# Nanobody design against an archaeal exosome protein

The target is an exosome protein from an unclassified Nitrosopumilus, possibly a single domain of it.

Target sequence: MNVVLEIGTKNYLDDLLCIKKHLSHMETLVGCHASYTLSEPSSKFGWTFFKLEFKSNLQISISEKFSDTLLKYQLNDESQTFAKFMGDYFLSRGCNVKINPVN

Starting nanobody, numbered sequentially along the chain: QVQLQESGGGVVGPGGSLRLACAFSGRSSSDYSVAWFRQTPGEERDFVAAILGTANFLSYGDFVEGRFTITRDNAKNTVNLQMNFLKPEDTADYYCAAEDLSDDDPDRRYWGQGTQVTVSS

This is the structural model for those sequences.
Amino acid sequence: MNVVLEIGTKNYLDDLLCIKKHLSHMETLVGCHASYTLSEPSSKFGWTFFKLEFKSNLQISISEKFSDTLLKYQLNDESQTFAKFMGDYFLSRGCNVKINPVN
Amino acid sequence: QVQLQESGGGVVGPGGSLRLACAFSGRSSSDYSVAWFRQTPGEERDFVAAILGTANFLSYGDFVEGRFTITRDNAKNTVNLQMNFLKPEDTADYYCAAEDLSDDDPDRRYWGQGTQVTVSS
């Protein structure tokens, strides 16, 4: 039901602020409010990880708004497609993070 | 308690390939971030490759230069290191290490016994 992405970073504090800023911008763009959560961080082998969970209304609104772009990605499944799109979105805004779907 | 056992080491000529396996017992490898390290006598262990986090992010040491691939095989409960285009400089003891994804103690790292890779000219 909810999409969960995992974010990996070597610059947690800077990247967390970047992610929060651009999620706020995305929510404004698609007309959602408080429709995501960010987990506590965990560090392993010099990398820091946290999870980004999208409530269904946010994920659906993003997917509808960017449907043409998502069609271009068309990977093996929708979770990988959405994760790829969100990763590219964050990168285009200067958030240099790794991002993969959990579910 | 989780236990790690490496295998797949051996002797190979330059340009050859080896596939190392880190077998997990006691717990699933998917509960861990896993890394491979290597060590030559008298030196500290060097980072080789890691498969990290719940979503399997990959990281490689600079010297790998695209020659090695780390993968997780859930069916066999292993984390594998495919090593291609081996050079004499790759000769070392190779160790796998695991850190639990549930982060109660960030210093808790489990090690295997190591497997020797020798690239002879």
């Amino acid at each position: 039901m909810n999409v969960v992405l995992e974010i990996g970073t070597k610059n947690y504090l800077d990247d967390l602020l970047c992610i929060k800023k651009h999620l706020s911008h995305m929510e404004t763009l698609v007309g959602c409010h408080a429709s995501y959560t960010l987990s506590e961080p965990s560090s392993k082998f010099g990398w820091t990880f946290f999870k980004l969970e999208f409530k269904s209304n946010l994920q659906i609104s993003i997917s509808e708004k960017f449907s043409d772009t998502l069609l271009k990605y068309q990977l093996n499944d929708e979770s990988q497609t959405f994760a790829k799109f969100m990763g590219d979105y964050f990168l285009s805004r200067g958030c240099n993070v790794k991002i993969n779907p959990v579910n | 308690q989780v236990q790690l056992q490496e295998s797949g080491g051996g002797v190979v000529g330059p340009g050859g390939s080896l596939r190392l396996a880190c077998a997990f017992s006691g717990r699933s490898s998917s509960d861990y971030s896993v890394a491979w390290f290597r060590q030559t006598p008298g030196e500290e262990r060097d980072f080789v490759a890691a498969i990290l986090g719940t979503a399997n992010f990959l990281s490689y040491g600079d010297f790998v230069e695209g020659r090695f691939t780390i993968t997780r095989d859930n069916a066999k409960n292993t984390v594998n290191l495919q090593m291609n285009f081996l050079k004499p400089e790759d000769t070392a003891d190779y160790y796998c290490a695991a850190e639990d994804l549930s982060d109660d103690d960030p210093d808790r790292r489990y090690w295997g016994q190591g497997t020797q890779v020798t690239v002879s000219s």

All structures and binding outcomes here come from computed models, not measurements.

## Trial 1

The replacements are p.Gly53Tyr/p.Thr54His/p.Ala97Leu/p.Leu101Glu. In CDR2, Gly53 grazes target Glu6 and Phe49, and Thr54 hydrogen-bonds to Glu6. In CDR3, Ala97 rests against target Phe45, and Leu101 brushes Ser42 and Lys44. Carrying these replacements, the binder forms a far weaker predicted interaction than the starting design. No reliable pose emerges. Crowding at 53 or 97 is plausible, but no single replacement can be blamed.

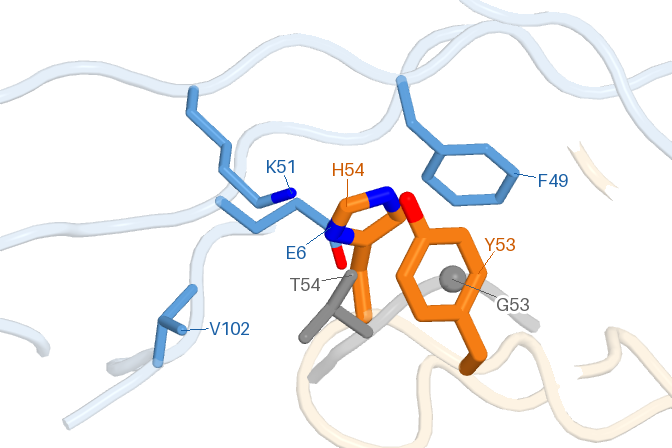
p.Thr54His/p.Gly53Tyr overlaid on the earlier pose near target Glu6, Phe49, Lys51 and Val102, with old side chains gray, new ones orange and target residues blue. In every panel, a dashed line is a polar contact in that particular model; only those that persist from model to model count as bonds in the text.

## Trial 2

Ala98 in CDR3 only skims target Phe45. Grafting p.Ala98Leu onto the parent sequence, still the starting design, leaves its predicted grip about unchanged. Leucine also just skims the ring, so the extra bulk apparently adds no useful packing. Alanine stays.

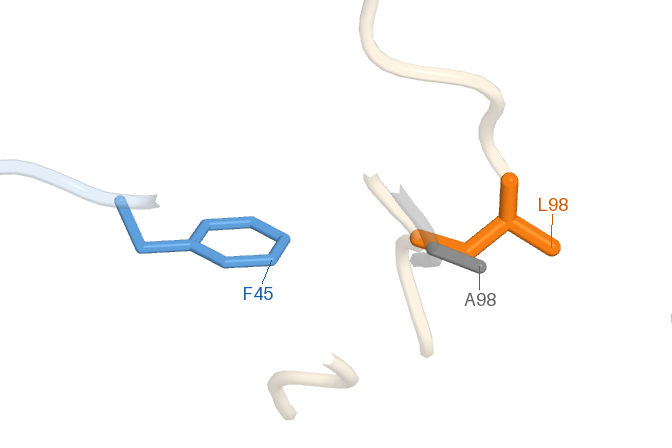
p.Ala98Leu beside target Phe45.

## Trial 3

Asn56 in CDR2 lightly touches target Asn100. Following p.Asn56Gly, the binder is expected to bind about as tightly as the parent sequence. Glycine has no stable contact, and binder Ala55 loses its backbone hydrogen bond to Asn100, which seems dispensable here. Asn56 stays.

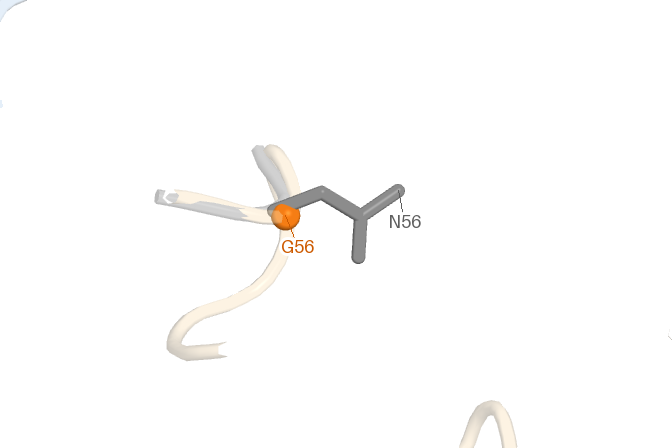
p.Asn56Gly, with no target residue near enough to draw.

## Trial 4

This trial combines p.Gly53Lys/p.Phe57Ser/p.Leu58Glu/p.Arg109Leu. Gly53 is marginal to the interface, while Phe57 in CDR2 lies against target Glu6, Ile7, Phe49, Lys98, Ile99 and Asn100. The Leu58 backbone bonds to target Lys98, and Arg109 in CDR3 leans on target Phe45.

With these replacements, predicted binding is far weaker, and the model cannot place the binder reliably. Losing the large Phe57 ring is a likely contributor, though it is not isolated. The set is dropped.

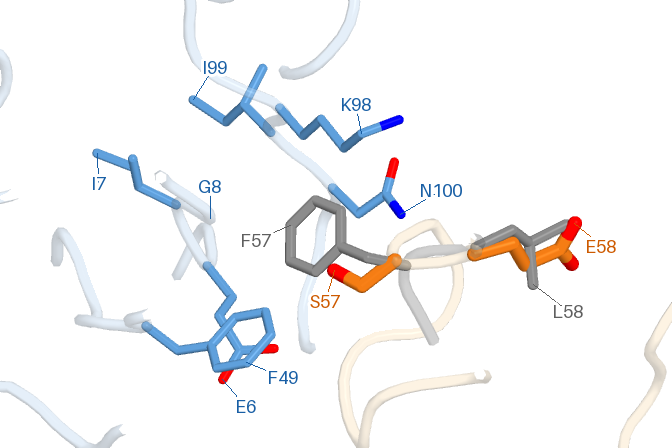
p.Phe57Ser/p.Leu58Glu overlaid on the earlier pose near target Glu6, Phe49, Lys98 and Asn100.

## Trial 5

The set p.Ser29Val/p.Tyr32Phe/p.Ser102Glu/p.Arg108Ala changes two CDR1 and two CDR3 residues, none in lasting contact with the target. Grafting it onto the parent sequence leaves the modelled grip much the same. The new residues make no stable contacts either, which probably explains the tolerance. None is kept.

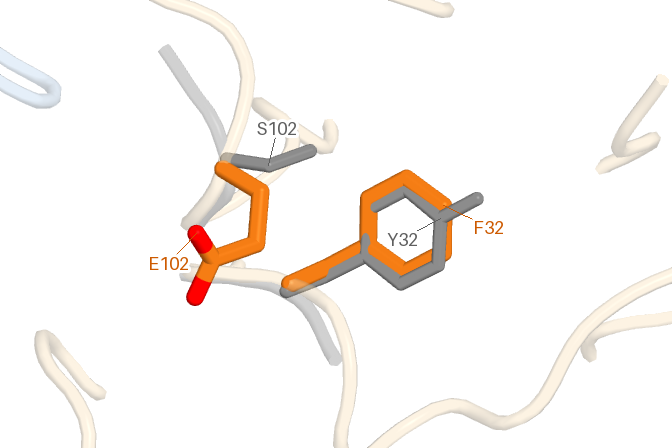
p.Ser102Glu/p.Tyr32Phe, with no target residue within drawing range.

## Trial 6

Asp103 in CDR3 brushes target Ser42 and Lys44. Following p.Asp103Val, the binder is predicted to bind about as tightly as before. Val103 makes a backbone hydrogen bond to Lys44, perhaps offsetting the loss of a negative charge near that lysine. Aspartate stays.

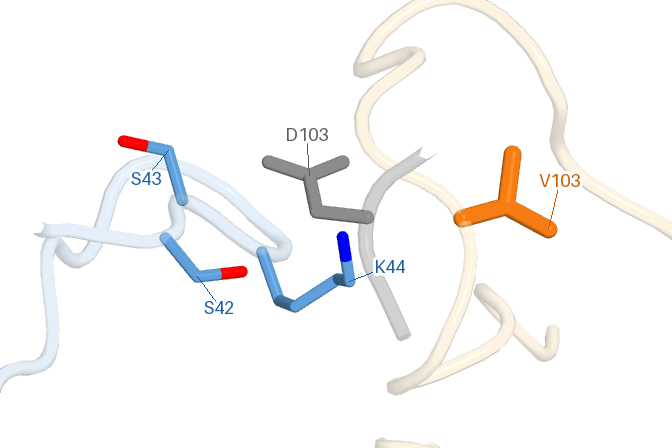
p.Asp103Val beside target Ser42, Ser43 and Lys44.

## Trial 7

The replacements are p.Thr54His/p.Asp104Asn. Thr54 bonds to target Glu6 through backbone and side chain, while Asp104 in CDR3 has no regular partner on the target. Carrying the pair, the binder forms a stronger predicted interaction than the parent sequence.

His54 keeps both bonds and also packs against target Lys51, while Asn104 remains out of contact. The imidazole plausibly adds surface without giving up polar bonding, although the two replacements are not separated. Both enter the parent sequence.

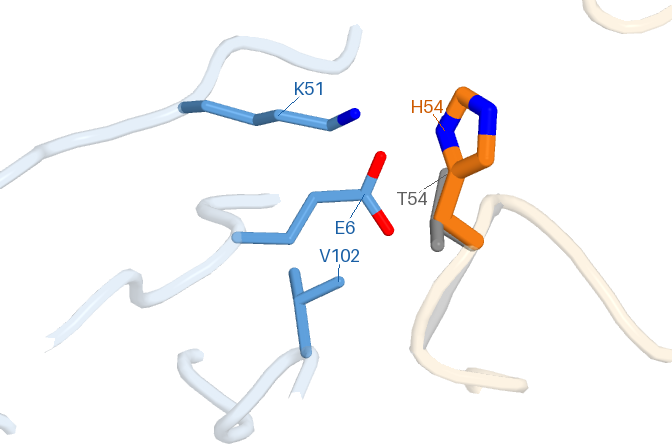
p.Thr54His near target Glu6, Lys51 and Val102.

## Trial 8

Leu101 in CDR3 makes only glancing contact with the target around Lys44. Grafting p.Leu101Met onto the parent sequence improves its predicted grip. Methionine also merely grazes Lys44, so the contacts do not explain the gain. Met101 is carried forward.

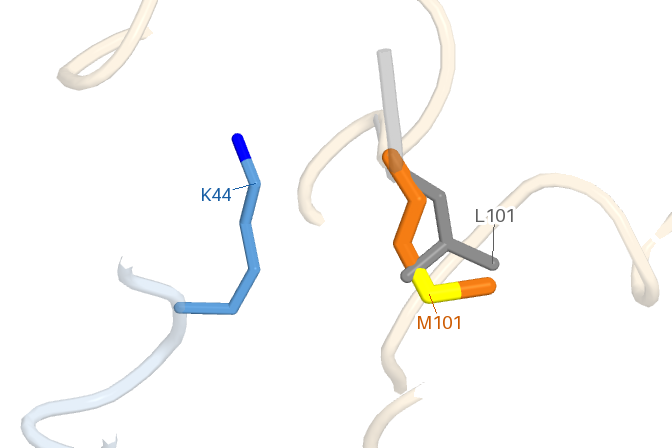
p.Leu101Met beside target Lys44.

## Trial 9

This trial combines p.Leu52Ile/p.Gly53Asp/p.Phe57Val/p.Arg109Phe. Leu52 in CDR2 nestles against target Phe45, Trp47 and Phe49, with Gly53 alongside. Phe57 spans the target strands bearing Glu6, Phe49 and Lys98, and Arg109 meets Phe45.

Following these replacements, the binder is expected to bind far less tightly, and it has no dependable pose. Beta-branched residues at 52 and 57 may fit poorly, and Asp53 may repel target Glu6, but these effects cannot be disentangled. The parent sequence stands.

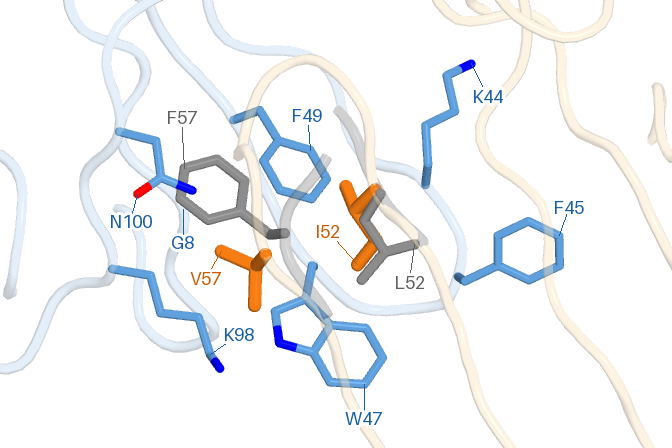
p.Phe57Val/p.Leu52Ile overlaid on the earlier pose near target Phe45, Trp47, Phe49 and Lys98.

## Trial 10

Ser59 in CDR2 sits against target Trp47. Carrying p.Ser59Trp, the binder forms a weaker predicted interaction than the parent sequence. Tryptophan keeps the Trp47 contact and reaches target Lys98, so lost contacts do not account for the result. The bulky indole may fit awkwardly. Serine stays.

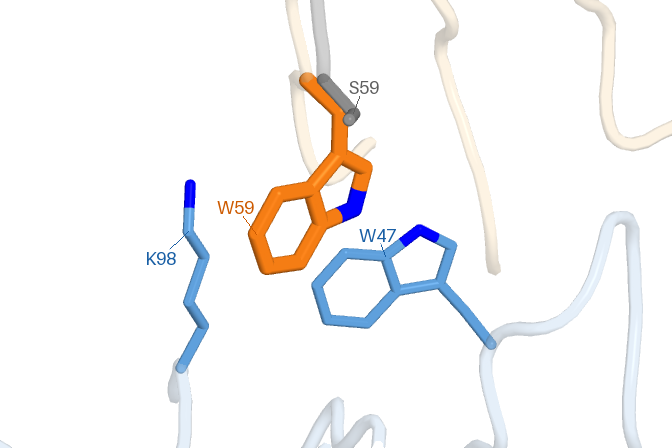
p.Ser59Trp beside target Trp47 and Lys98.

## Trial 11

The replacement p.Phe57Tyr adds a hydroxyl to the ring lying among target Glu6, Ile7, Phe49 and Lys98 to Asn100. Grafting it onto the parent sequence greatly loosens the predicted grip.

Tyr57 packs against target Trp47, Phe49 and Lys98 and bonds to the Lys98 backbone, but leaves Glu6, Ile7, Ile99 and Asn100. Binder Ala55 loses its packing on Glu6 and its bond to Asn100, and binder Glu99 loses its bond to the target Phe45 backbone. Accommodating the hydroxyl seems to shift the ring and disturb the wider interface. Phe57 stays.

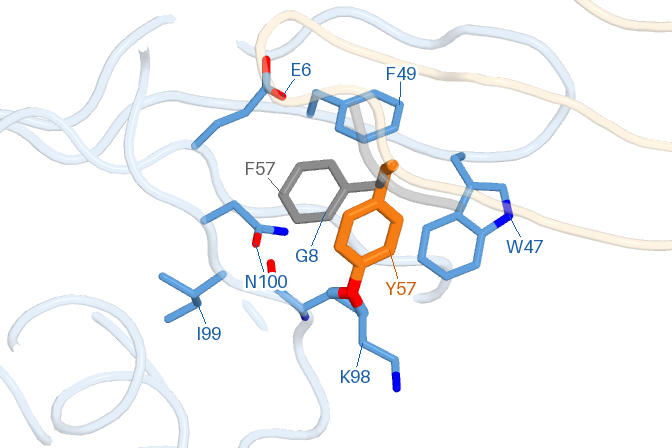
p.Phe57Tyr among target Glu6, Trp47, Phe49, Lys98 and Asn100.

## Trial 12

The set is p.Leu52Met/p.Ser59Phe/p.Glu99Tyr/p.Pro106Glu. Leu52 and Ser59 both touch target Trp47, with Leu52 also meeting Phe45 and Phe49. In CDR3, Glu99 packs against target Lys44 and Phe45 and bonds to the Phe45 backbone, while Pro106 grazes Lys44.

Following these replacements, predicted binding is far weaker, with no trustworthy pose. Reshaping several contacts around the target's aromatic patch may be too disruptive, but the cause is unresolved. The set is dropped.

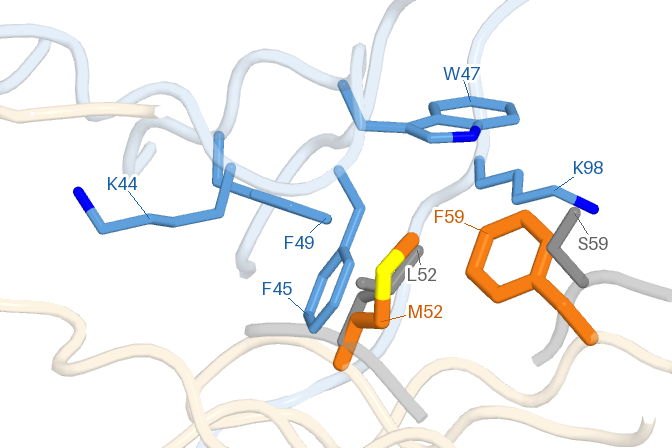
p.Leu52Met/p.Ser59Phe near target Phe45, Trp47, Phe49 and Lys98.

## Trial 13

Asp31 in CDR1 has no persistent target contact. Carrying p.Asp31Arg, the binder forms a predicted interaction that roughly matches that of the parent sequence. Arginine finds no partner either, so the charge here appears to matter little. Aspartate stays.

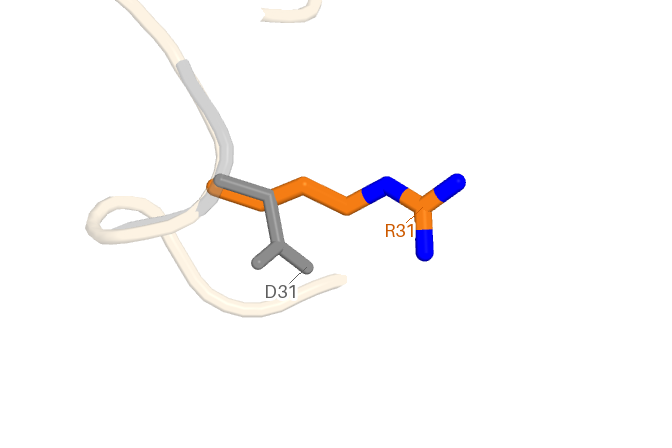
p.Asp31Arg, with no target residue close enough to show.

## Trial 14

The replacements are p.Ser29Ala/p.Ser59Phe/p.Met101Leu/p.Arg108Ala. Ser59 touches target Trp47, Met101 skims target Lys44, and Ser29 and Arg108 make no steady contact. Grafting the set onto the parent sequence improves its predicted grip.

Phe59 packs against target Trp47, Phe49 and Lys98. The restored Leu101 only brushes Lys44, and neither alanine engages the target. Phenylalanine may fit where the larger tryptophan did not, reaching Phe49 as well, though it is never tested alone. Its presence here suggests it was not solely responsible for the loss in trial 12. All four replacements are kept.

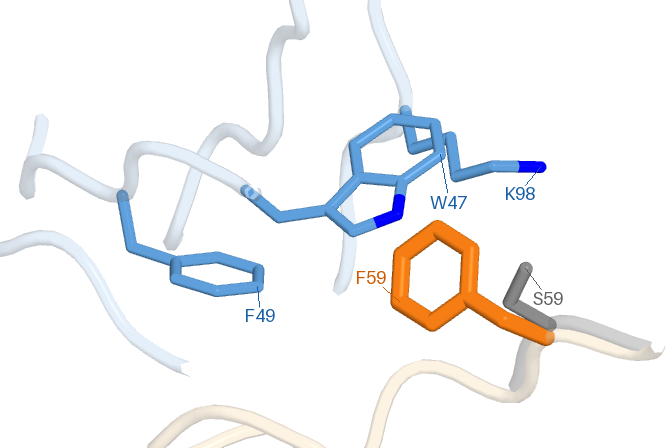
p.Ser59Phe beside target Trp47, Phe49 and Lys98.

## Trial 15

Ala98 lies at the fringe of target Phe45. Following p.Ala98Met, the binder is expected to bind less tightly than the parent sequence. Methionine still only grazes Phe45. Binder His54 gains a hydrogen bond to target Glu6, but binder Phe57 loses target Ile7 and binder Phe59 loses target Phe49. Like leucine earlier, methionine adds no packing, and in this background it may nudge the pose. Alanine stays.

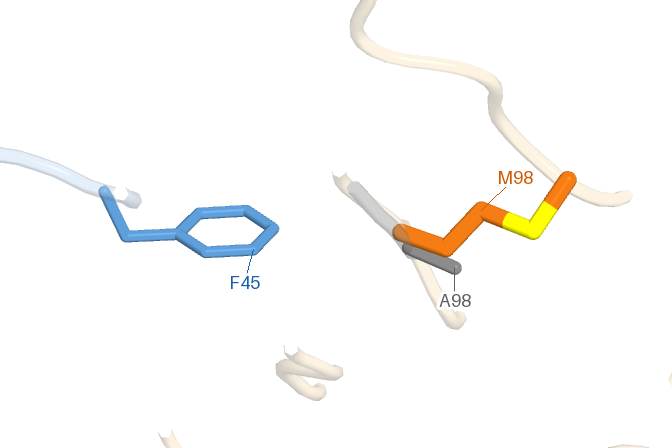
p.Ala98Met beside target Phe45.

## Trial 16

Binder Glu99 lies against target Lys44 and Phe45. Carrying p.Glu99Met, the binder forms a stronger predicted interaction than the parent sequence.

Met99 keeps both packing contacts but gives up glutamate's hydrogen bond to the Phe45 backbone. Binder Asp103 gains a backbone bond to target Lys44, and binder Asn104 bonds to target Ser42. A flexible nonpolar side chain probably suits the phenyl ring and the lysine's hydrocarbon stem, letting CDR3 settle closer. Met99 is kept.

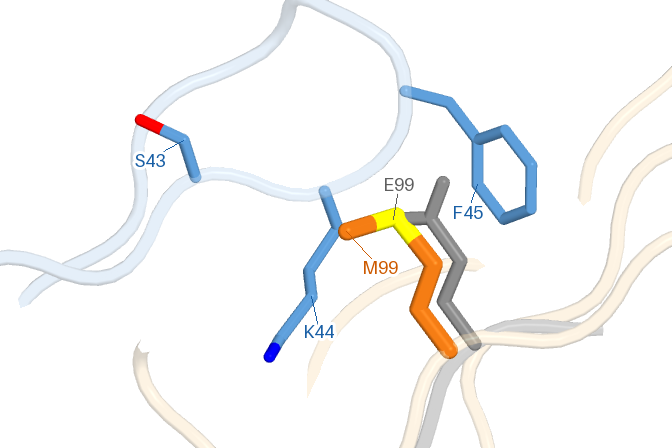
p.Glu99Met near target Ser43, Lys44 and Phe45.

## The final design and what the target favors

The best design is that of trial 16, carrying p.Ser29Ala/p.Thr54His/p.Ser59Phe/p.Glu99Met/p.Asp104Asn/p.Arg108Ala. It is predicted to bind far better than the start, with a confidently modelled interface.

Final sequence: QVQLQESGGGVVGPGGSLRLACAFSGRSASDYSVAWFRQTPGEERDFVAAILGHANFLFYGDFVEGRFTITRDNAKNTVNLQMNFLKPEDTADYYCAAMDLSDNDPDARYWGQGTQVTVSS

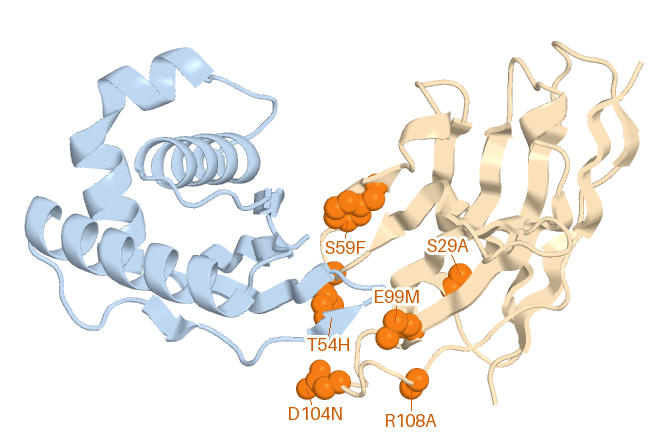
The whole final complex, with the target pale blue, the binder pale orange and side chains that differ from the start as orange spheres.

The predictions favor mostly nonpolar cover for target Phe45, Trp47 and Phe49. Binder Leu52 touches all three, and framework Phe47 meets Trp47. Ser33, Ala35, Phe37, Ala97, Met99 and Arg109 of the binder surround Phe45, with methionine preferred over glutamate at 99. Binder position 57 needs phenylalanine, of the residues tried, to span the neighboring strands. Phenylalanine also appears to suit 59.

Polar contacts border this core. The backbones of binder His54 and Ala55 bond to target Glu6, with His54 also packing against Lys51 and Ala55 bonding to Asn100. In CDR3, the Asp100 and Asp103 backbones hold target Lys44, and Asn104 reaches Ser42.

The models disfavor binder Tyr57, Trp59 and Met98. Every set altering Leu52 or Gly53 loses a reliable pose, which calls for caution, although neither position is tested alone. Replacements at 31, 32, 56, 102 and 103 make little predicted difference.